Variants of a minibinder against galactoside O-acetyltransferase

The target is galactoside O-acetyltransferase, an enzyme that transfers an acetyl group from acetyl-CoA to galactosides. The sequence used here may cover only part of the protein.

Target sequence: MKIGNNVIINSNCLMMARGGITIEDDAMLAANVQLLSNNHDEYDRQVLLCNKITIKKGVWIGAGATILPGVTVGEYAIVGAGAIVTKDVPDYAVVVGSPARVVKTLDKDKF

The site is the N-terminal stretch of this sequence, made up of short strands and their adjoining loops. The binder is a 72-residue miniprotein.

Starting design: SARKVINEEVKREVLPGDEVKMVAEDDVLTLTIGDRPESFDLTYALVLQVNDEDDGDHRSVTLILEGDEDSN

Co-folded model of the target and the binder:
């Protein structure tokens, strides 16, 4: 896995990096975050599928959230607690729920 | 300096009143318990799991690191 600078990782996180995980600068993972870069094929469950996860600069991932394979979480995005992120998150977006959906966009000029 | 860890379970006792911090920088995870830092190289890590266990009498942090430096 590849991790930038000033990345905070809280307790009980799990990172499965067989598909690759990149975490860029200033990201913060709250407790119980799961980054899962590998999965199993739906039709041949012994086959491992791998797709890279990218957590971009300044991302805040809320407690208990799960990031699924192949997802990019954009700069300064916020992932709500307990969210299940199945698709890319735009820069400065706030996503919540399972599956996660954008509920707000932050003001980039305040960063 | 960071120590390279491959396929290891690293368990550390947390004394009463100690804070636990984990901060990564340039592929290095630093676990700080109280004022005592310890660093782990994540370059070859394929799995990182952090367990923080507290049974009321004892608290420990366990890092489970799985990697394969020779996965050629």
């Amino acid at each position: 896995m590849k991790i930038g600078n000033n990345v905070i990782i809280n307790s009980n996180c799990l990172m499965m990096a067989r598909g690759g995980i990149t975490i860029e600068d200033d990201a913060m993972l709250a407790a119980n975050v799961q980054l899962l870069s590998n999965n199993h094929d739906e039709y041949d469950r012994q086959v491992l599928l791998c797709n890279k996860i990218t957590i971009k600069k300044g991302v805040w991932i809320g407690a208990g959230a799960t990031i699924l394979p192949g997802v990019t979480v954009g700069e300064y995005a916020i992932v709500g607690a307990g969210a299940i992120v199945t698709k890319d998150v735009p820069d400065y977006a706030v996503v919540v729920g399972s599956p996660a959906r954008v509920v707000k966009t932050l003001d980039k000029d305040k960063f | 300096s960071a120590r390279k860890v491959i396929n290891e379970e690293v368990k550390r006792e947390v004394l009463p009143g100690d804070e636990v911090k984990m901060v990564a920088e340039d592929d290095v995870l630093t676990l700080t318990i109280g004022d005592r830092p310890e660093s782990f190289d994540l370059t070859y890590a394929l799995v990182l799991q952090v367990n923080d266990e507290d049974d009321g009498d004892h608290r420990s942090v366990t890092l489970i690191l799985e990697g394969d430096e020779d996965s050629n």

Every structure and every effect on binding described here is predicted by computation, not measured.

The starting design meets the site with two segments, both hydrogen-bonded to the target backbone. Binder residues Met22 to Asp27, in strand 2 and the following loop, lie along target residues Ile3 to Asn10. Binder strand 5, from Leu46 to Asp52, follows target residues Ser11 to Arg18, and the loop before it touches target Met1. Each trial makes one substitution in the template, meaning the best design so far, and is compared with it.

Trial 1. The substitution p.Ala45Leu enlarges a binder loop residue that rests against target Met1 and shares a backbone hydrogen bond with it. The variant comes out behind in the prediction, and Ala45 stays. No reliable binding pose emerges, so the leucine's contacts are unknown. A position this close to the target backbone may have little room for more than a methyl group.

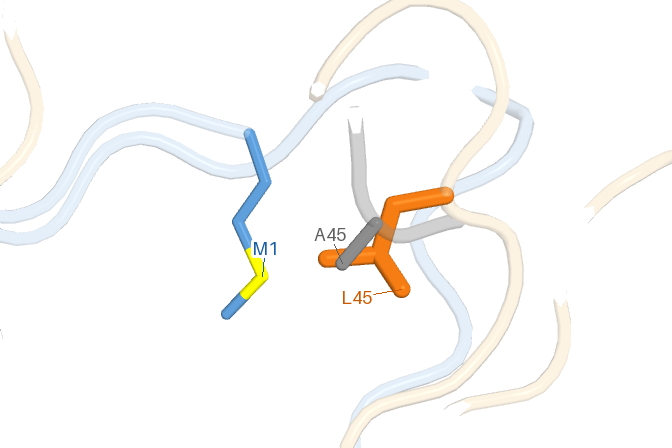
Close-up of p.Ala45Leu beside target Met1, with the old side chain in gray, the new one in orange and the target in blue. Here and below, any dashes link polar atoms that lie close in one sampled model; the description keeps to bonds found in a majority of the models.

Trial 2. In binder strand 2, p.Ala24Leu replaces an alanine that touches target Ile3 and pairs with the backbone of target Asn6 and Val7. The prediction puts the variant behind the template, which keeps its alanine. The complex cannot be modelled with confidence. One possible explanation is that the larger side chain holds the paired strands apart.

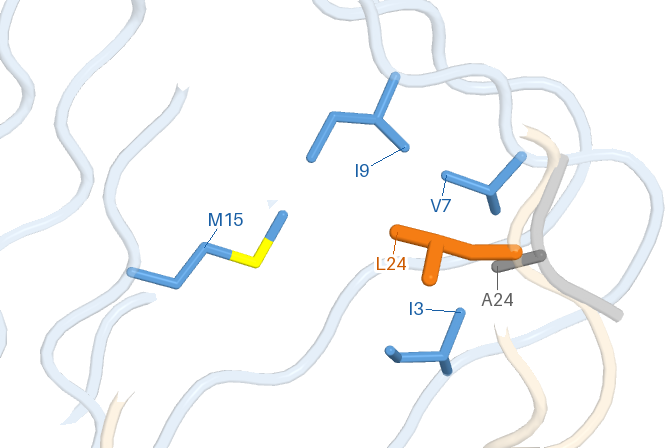
The substitution p.Ala24Leu among target Ile3, Val7, Ile9 and Met15.

Trial 3. Binder Leu42 lies in a loop against target Met1, and p.Leu42Phe exchanges its branched side chain for an aromatic ring. This design comes out behind and is set aside. Its placement on the target is uncertain. Both residues are hydrophobic, so the difference probably lies in size or shape.

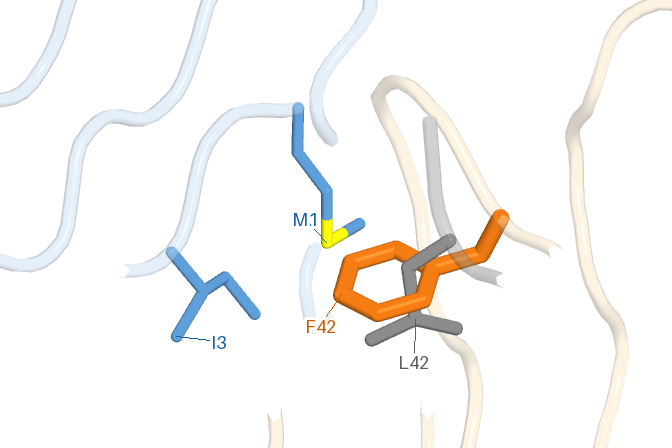
The p.Leu42Phe variant laid onto the template's pose, with target Met1 and Ile3.

Trial 4. With p.Glu25Asn, a shorter, neutral amide replaces an acidic residue of binder strand 2 that leans on target Asn5. The variant comes out far ahead in the prediction and becomes the template. Asn25 hydrogen-bonds to the backbone of target Asn6, while binder Ala24 loses its contact with target Ile3. The likely benefit is a side chain of the right length to reinforce the strand pairing, though removing the charge may also contribute.

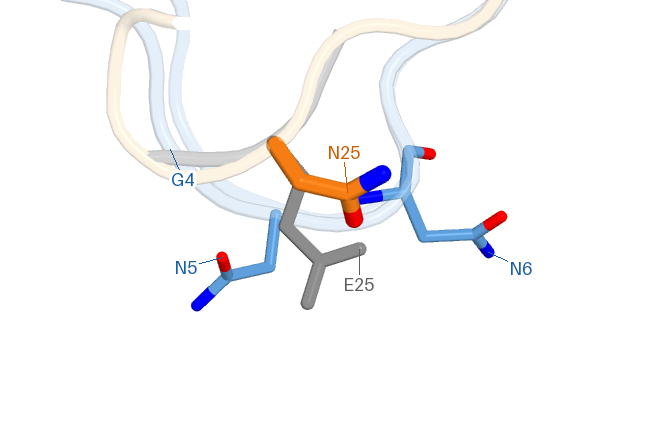
Target Gly4, Asn5 and Asn6 around p.Glu25Asn.

Trial 5. The substitution p.Val23Thr swaps a methyl for a hydroxyl in binder strand 2, where the valine sits against target Asn6. Threonine falls behind in the prediction, so valine is retained. Thr23 only grazes target Val7 and Ile8. Elsewhere, binder Ala24 regains target Ile3, and binder Thr43 forms a backbone hydrogen bond with target Met1. As the two side chains are similar in shape, the loss of nonpolar contact with Asn6 is a plausible cause.

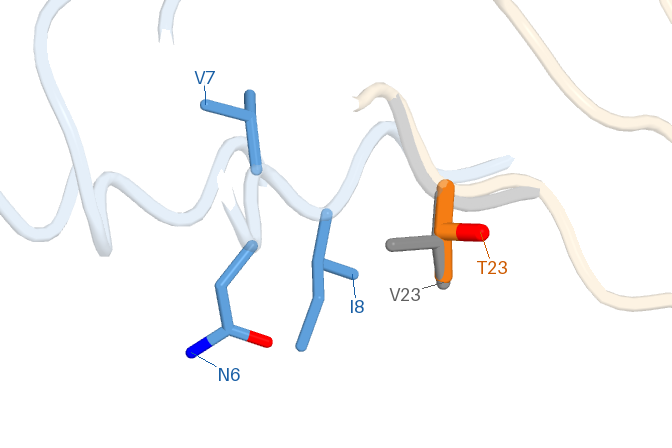
A view of p.Val23Thr with target Asn6, Val7 and Ile8.

Trial 6. In binder strand 5, p.Leu48Phe alters a residue that both pairs with the backbone of target Met15 and nestles against that residue. The prediction places this variant far behind, and the template is unchanged. No trustworthy arrangement of the chains is found. A rigid ring may be too bulky for the space beside Met15, although there are no contacts to confirm this.

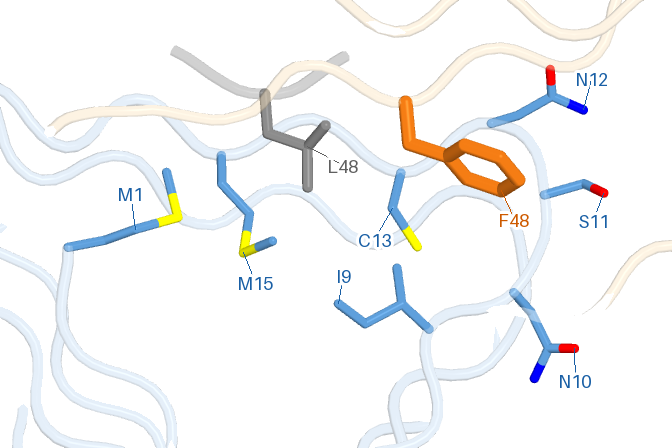
The p.Leu48Phe variant superposed on the template's pose, with target residues including Met1, Ile9, Cys13 and Met15.

Trial 7. The substitution p.Leu42Val shortens the binder loop residue that touches target Met1. It comes out far behind and is not kept. The binding pose is again unreliable. Taken with the phenylalanine result, this suggests a need for leucine's particular reach and shape, either to meet Met1 or to support the binder's own loop.

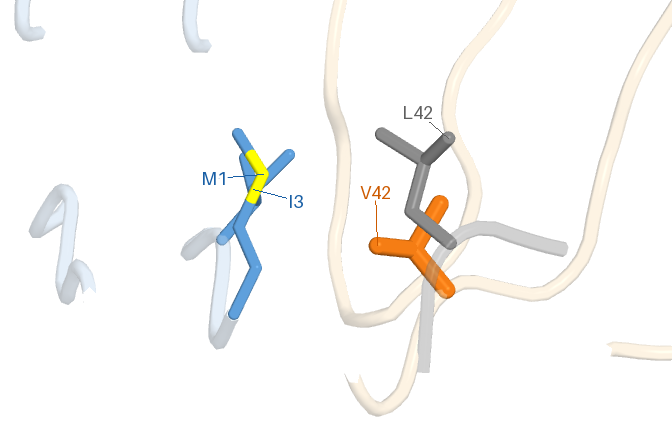
Close-up of p.Leu42Val near target Met1 and Ile3.

Trial 8. Binder Gln49, in strand 5, lies against target Leu14, and p.Gln49Glu gives it a negative charge with little change in shape. The two designs come out about level in the prediction, so the template keeps glutamine. Glu49 still touches Leu14. Binder Ala24 picks up target Ile3, and binder Thr43 bonds to the backbone of target Met1. The Leu14 contact probably relies on the methylene groups common to both side chains.

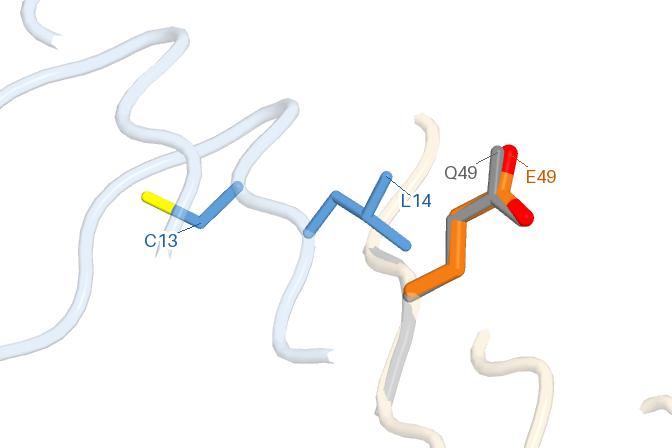
The substitution p.Gln49Glu beside target Cys13 and Leu14.

Trial 9. With p.Leu48Val, a smaller, beta-branched residue takes the binder position that touches target Met15 and pairs with its backbone. The prediction shows little difference, and Leu48 remains. Val48 preserves both interactions. The backbone hydrogen bond to target Met1 passes from binder Ala45 to Thr43, and binder Ala24 meets target Ile3. Position 48 seems to accept aliphatic side chains of leucine's size or somewhat less, unlike the larger phenylalanine.

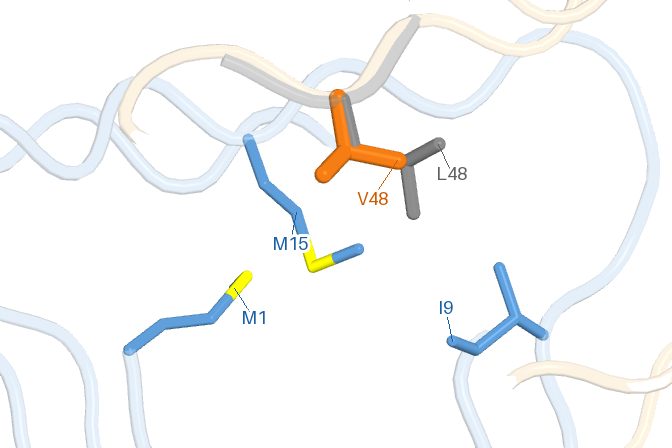
Target Met1, Ile9 and Met15 around p.Leu48Val.

Trial 10. The substitution p.Asp27Lys lengthens a binder loop residue and reverses its charge. The aspartate hydrogen-bonds to the backbone of target Ile3 through both its main chain and its side chain. Lysine comes out far behind in the prediction and is dropped. The variant has no dependable pose. A long, flexible amine is probably a poor replacement for a short group that accepts a hydrogen bond at close range.

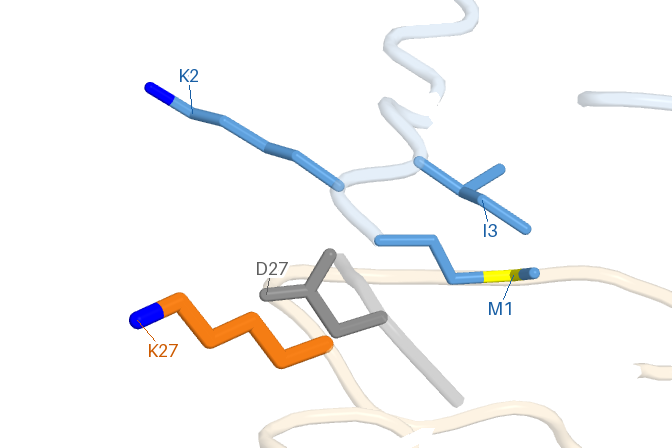
A view of p.Asp27Lys with target Met1, Lys2 and Ile3.

Trial 11. At the same binder position, p.Asp27Asn turns the carboxylate that bonds to the backbone of target Ile3 into an amide of similar size. This variant comes out ahead and is the new template. Asn27 keeps the bonds to Ile3, also bonds to the backbone of target Met1, and rests against target Lys2. Binder Thr43 gains a backbone hydrogen bond with Met1, and binder Ala45 settles against that residue. An amide can donate hydrogen bonds as well as accept them, which likely suits exposed backbone offering both NH and carbonyl groups.

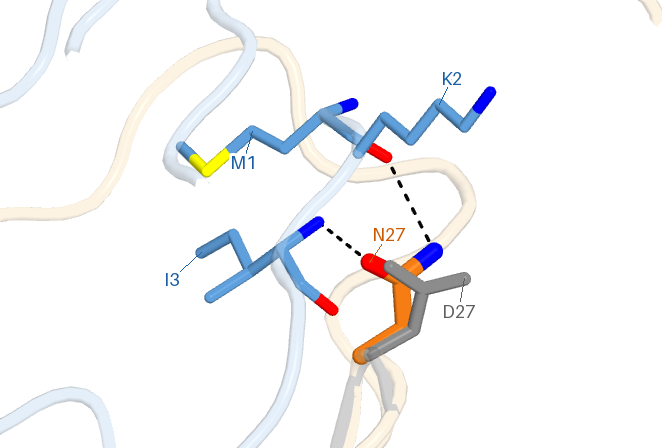
Close-up of p.Asp27Asn alongside target Met1, Lys2 and Ile3.

Trial 12. The substitution p.Asn27Glu puts a longer, acidic side chain in place of the binder amide that touches target Lys2 and bonds to the backbone of target Met1 and Ile3. The prediction leaves it far behind, and Asn27 stays. Its contacts cannot be assigned with confidence. Glutamate's carboxylate cannot donate a hydrogen bond, and its extra methylene may carry it past the spot that aspartate and asparagine occupy.

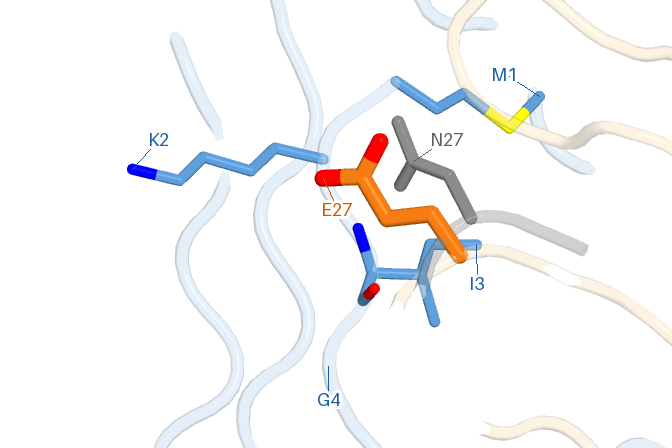
The p.Asn27Glu variant laid onto the template's pose, with target Met1, Lys2, Ile3 and Gly4.

Trial 13. With p.Asn27Trp, a large indole replaces the binder asparagine that engages target Met1, Lys2 and Ile3. Tryptophan comes out far behind and is not carried forward. The prediction does not settle on a credible complex. Although indole has an NH donor, the ring system is probably too large to bring it to the same backbone groups.

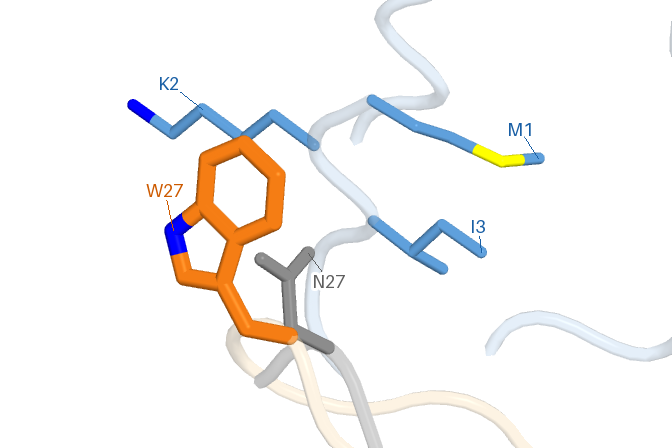
Target Met1, Lys2 and Ile3 around p.Asn27Trp.

Trial 14. The substitution p.Asn27Phe places a nonpolar ring where the binder's amide bonds to the target backbone on either side of Lys2. This design finishes far behind in the prediction, leaving the template as it is. The binder's position is too uncertain to interpret. Phenylalanine has no side-chain donor or acceptor, and hydrophobic bulk apparently does not compensate.

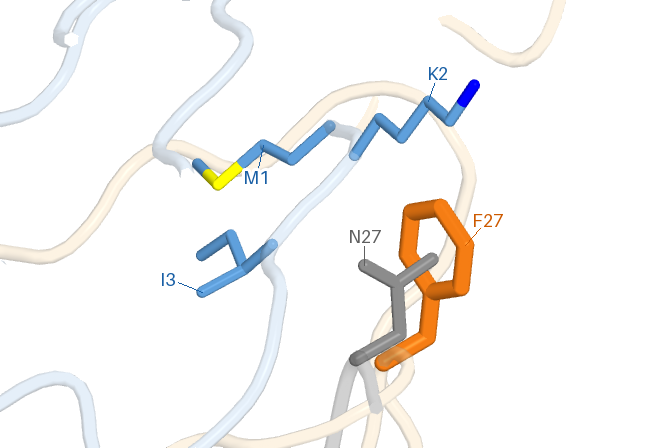
The p.Asn27Phe variant superposed on the template's pose, beside target Met1, Lys2 and Ile3.

Trial 15. Binder Asn25 hydrogen-bonds to the backbone of target Asn6, and p.Asn25Tyr replaces its amide with a phenol ring. The variant comes out far behind, so Asn25 is kept. Tyr25 gives up that bond and lies against target Asn5, much as the original glutamate does. Binder Leu42 gains contact with target Met1, but binder Ala45 loses its backbone bond there. Target Ser11 also loses its contact with binder Val50 and its hydrogen bond to binder Asp52. Bonding to the backbone appears to be worth more here than touching Asn5, and the ring may also shift the wider interface.

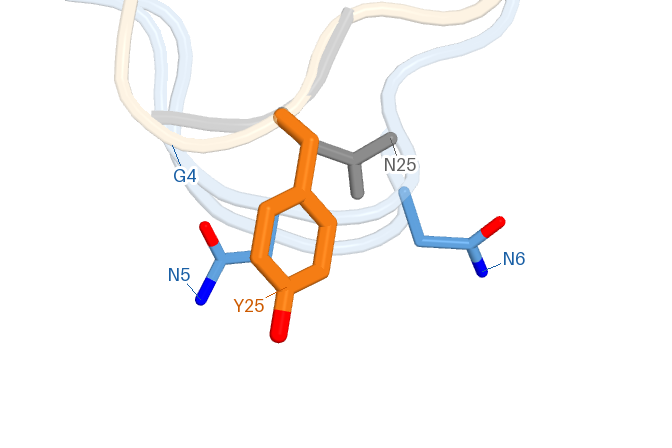
A view of p.Asn25Tyr with target Gly4, Asn5 and Asn6.

Trial 16. The substitution p.Asn27Gln adds a methylene to the binder side chain that meets target Met1, Lys2 and Ile3. Glutamine comes out behind in the prediction and is not adopted. It makes the same kinds of local contact as asparagine, while binder Ala24 and Leu42 gain contact with target Ile3, and Leu42 with Met1. However, binder Ala45 loses its backbone bond to Met1, and binder Asp52 no longer touches or bonds to target Ser11. The longer amide may keep its local bonds only by displacing the binder elsewhere.

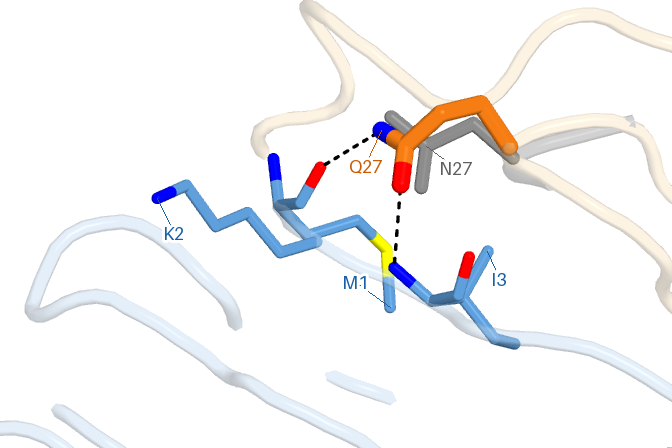
Close-up of p.Asn27Gln near target Met1, Lys2 and Ile3.

Trial 17. In binder strand 5, p.Val50Ile extends a residue that touches target Ser11 and pairs with the backbone of target Asn12 and Cys13. The prediction puts isoleucine ahead, and this design becomes the template. Ile50 has the same partners as valine, while binder Met22 loses contact with target Asn10, so the contacts do not explain the gain. The added carbon may fill space better while preserving the beta-branching that favors a strand.

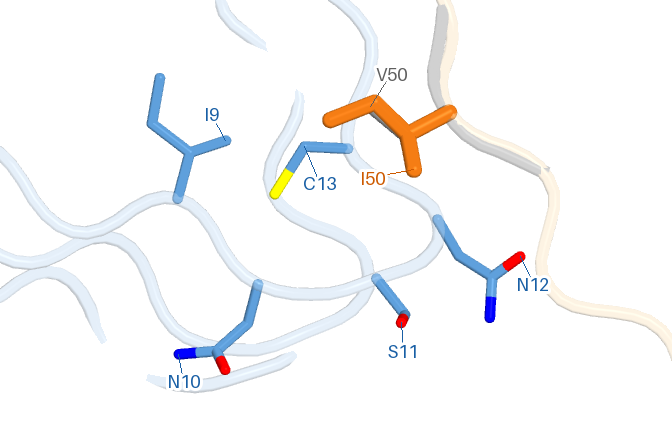
The substitution p.Val50Ile among target Ile9, Asn10, Ser11, Asn12 and Cys13.

Trial 18. With p.Leu46Val, binder strand 5 carries a shorter residue where leucine lies against target Arg18 and pairs with the backbone of target Ala17. The variant comes out roughly even with the template, which retains Leu46. Val46 maintains both interactions, and binder Asp68 forms a salt bridge with Arg18 without a clear net benefit. Either aliphatic side chain seems adequate here.

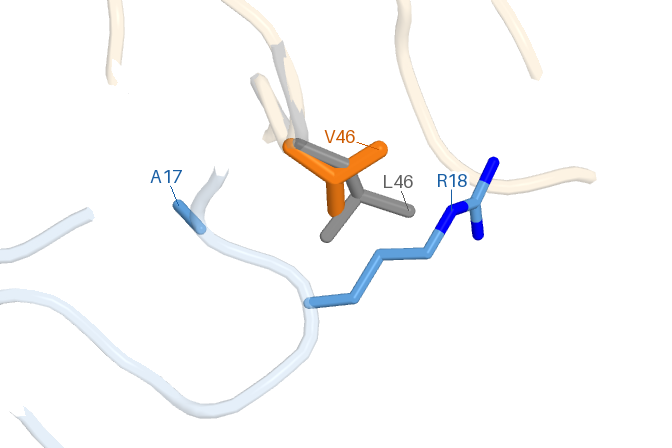
Target Ala17 and Arg18 beside p.Leu46Val.

The best design of the series is the template from trial 17, which carries p.Glu25Asn + p.Asp27Asn + p.Val50Ile. It comes out far ahead of the starting design in the prediction, and its interface is modelled with confidence.

Final design: SARKVINEEVKREVLPGDEVKMVANDNVLTLTIGDRPESFDLTYALVLQINDEDDGDHRSVTLILEGDEDSN

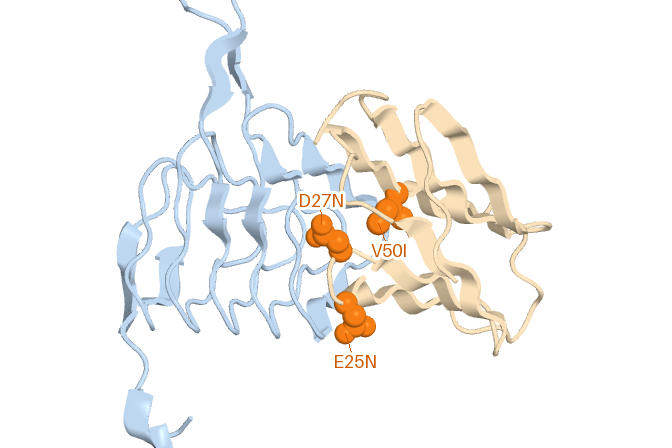
The whole final complex, with the target in pale blue, the binder in pale orange and the side chains that differ from the start as orange spheres.

For this target, the predictions favor a binder that pairs with the backbone along both parts of the site. Binder residues 22, 24, 26 and 27 make main-chain hydrogen bonds between target Ile3 and Ile9, and binder residues 46, 48, 50 and 52 do so between target Asn12 and Ala17. Short, neutral amides that add their own bonds to the target backbone are preferred at binder positions 25 and 27. Asparagine leads at both. Glutamate and tyrosine are best avoided at 25. At 27, aspartate and glutamine trail asparagine, and long charged or aromatic residues fare far worse.

At the binder's nonpolar positions, the predictions favor aliphatic side chains of suitable size: valine over threonine at 23, alanine over leucine at 24 and 45, and isoleucine over valine at 50. Leucine is preferred to both valine and phenylalanine at 42, even though it is not among the final design's direct contacts. Positions 46 and 48 take either leucine or valine, and 49 takes glutamine or glutamate. Aromatic rings lower predicted binding wherever they are tried, at positions 25, 27, 42 and 48.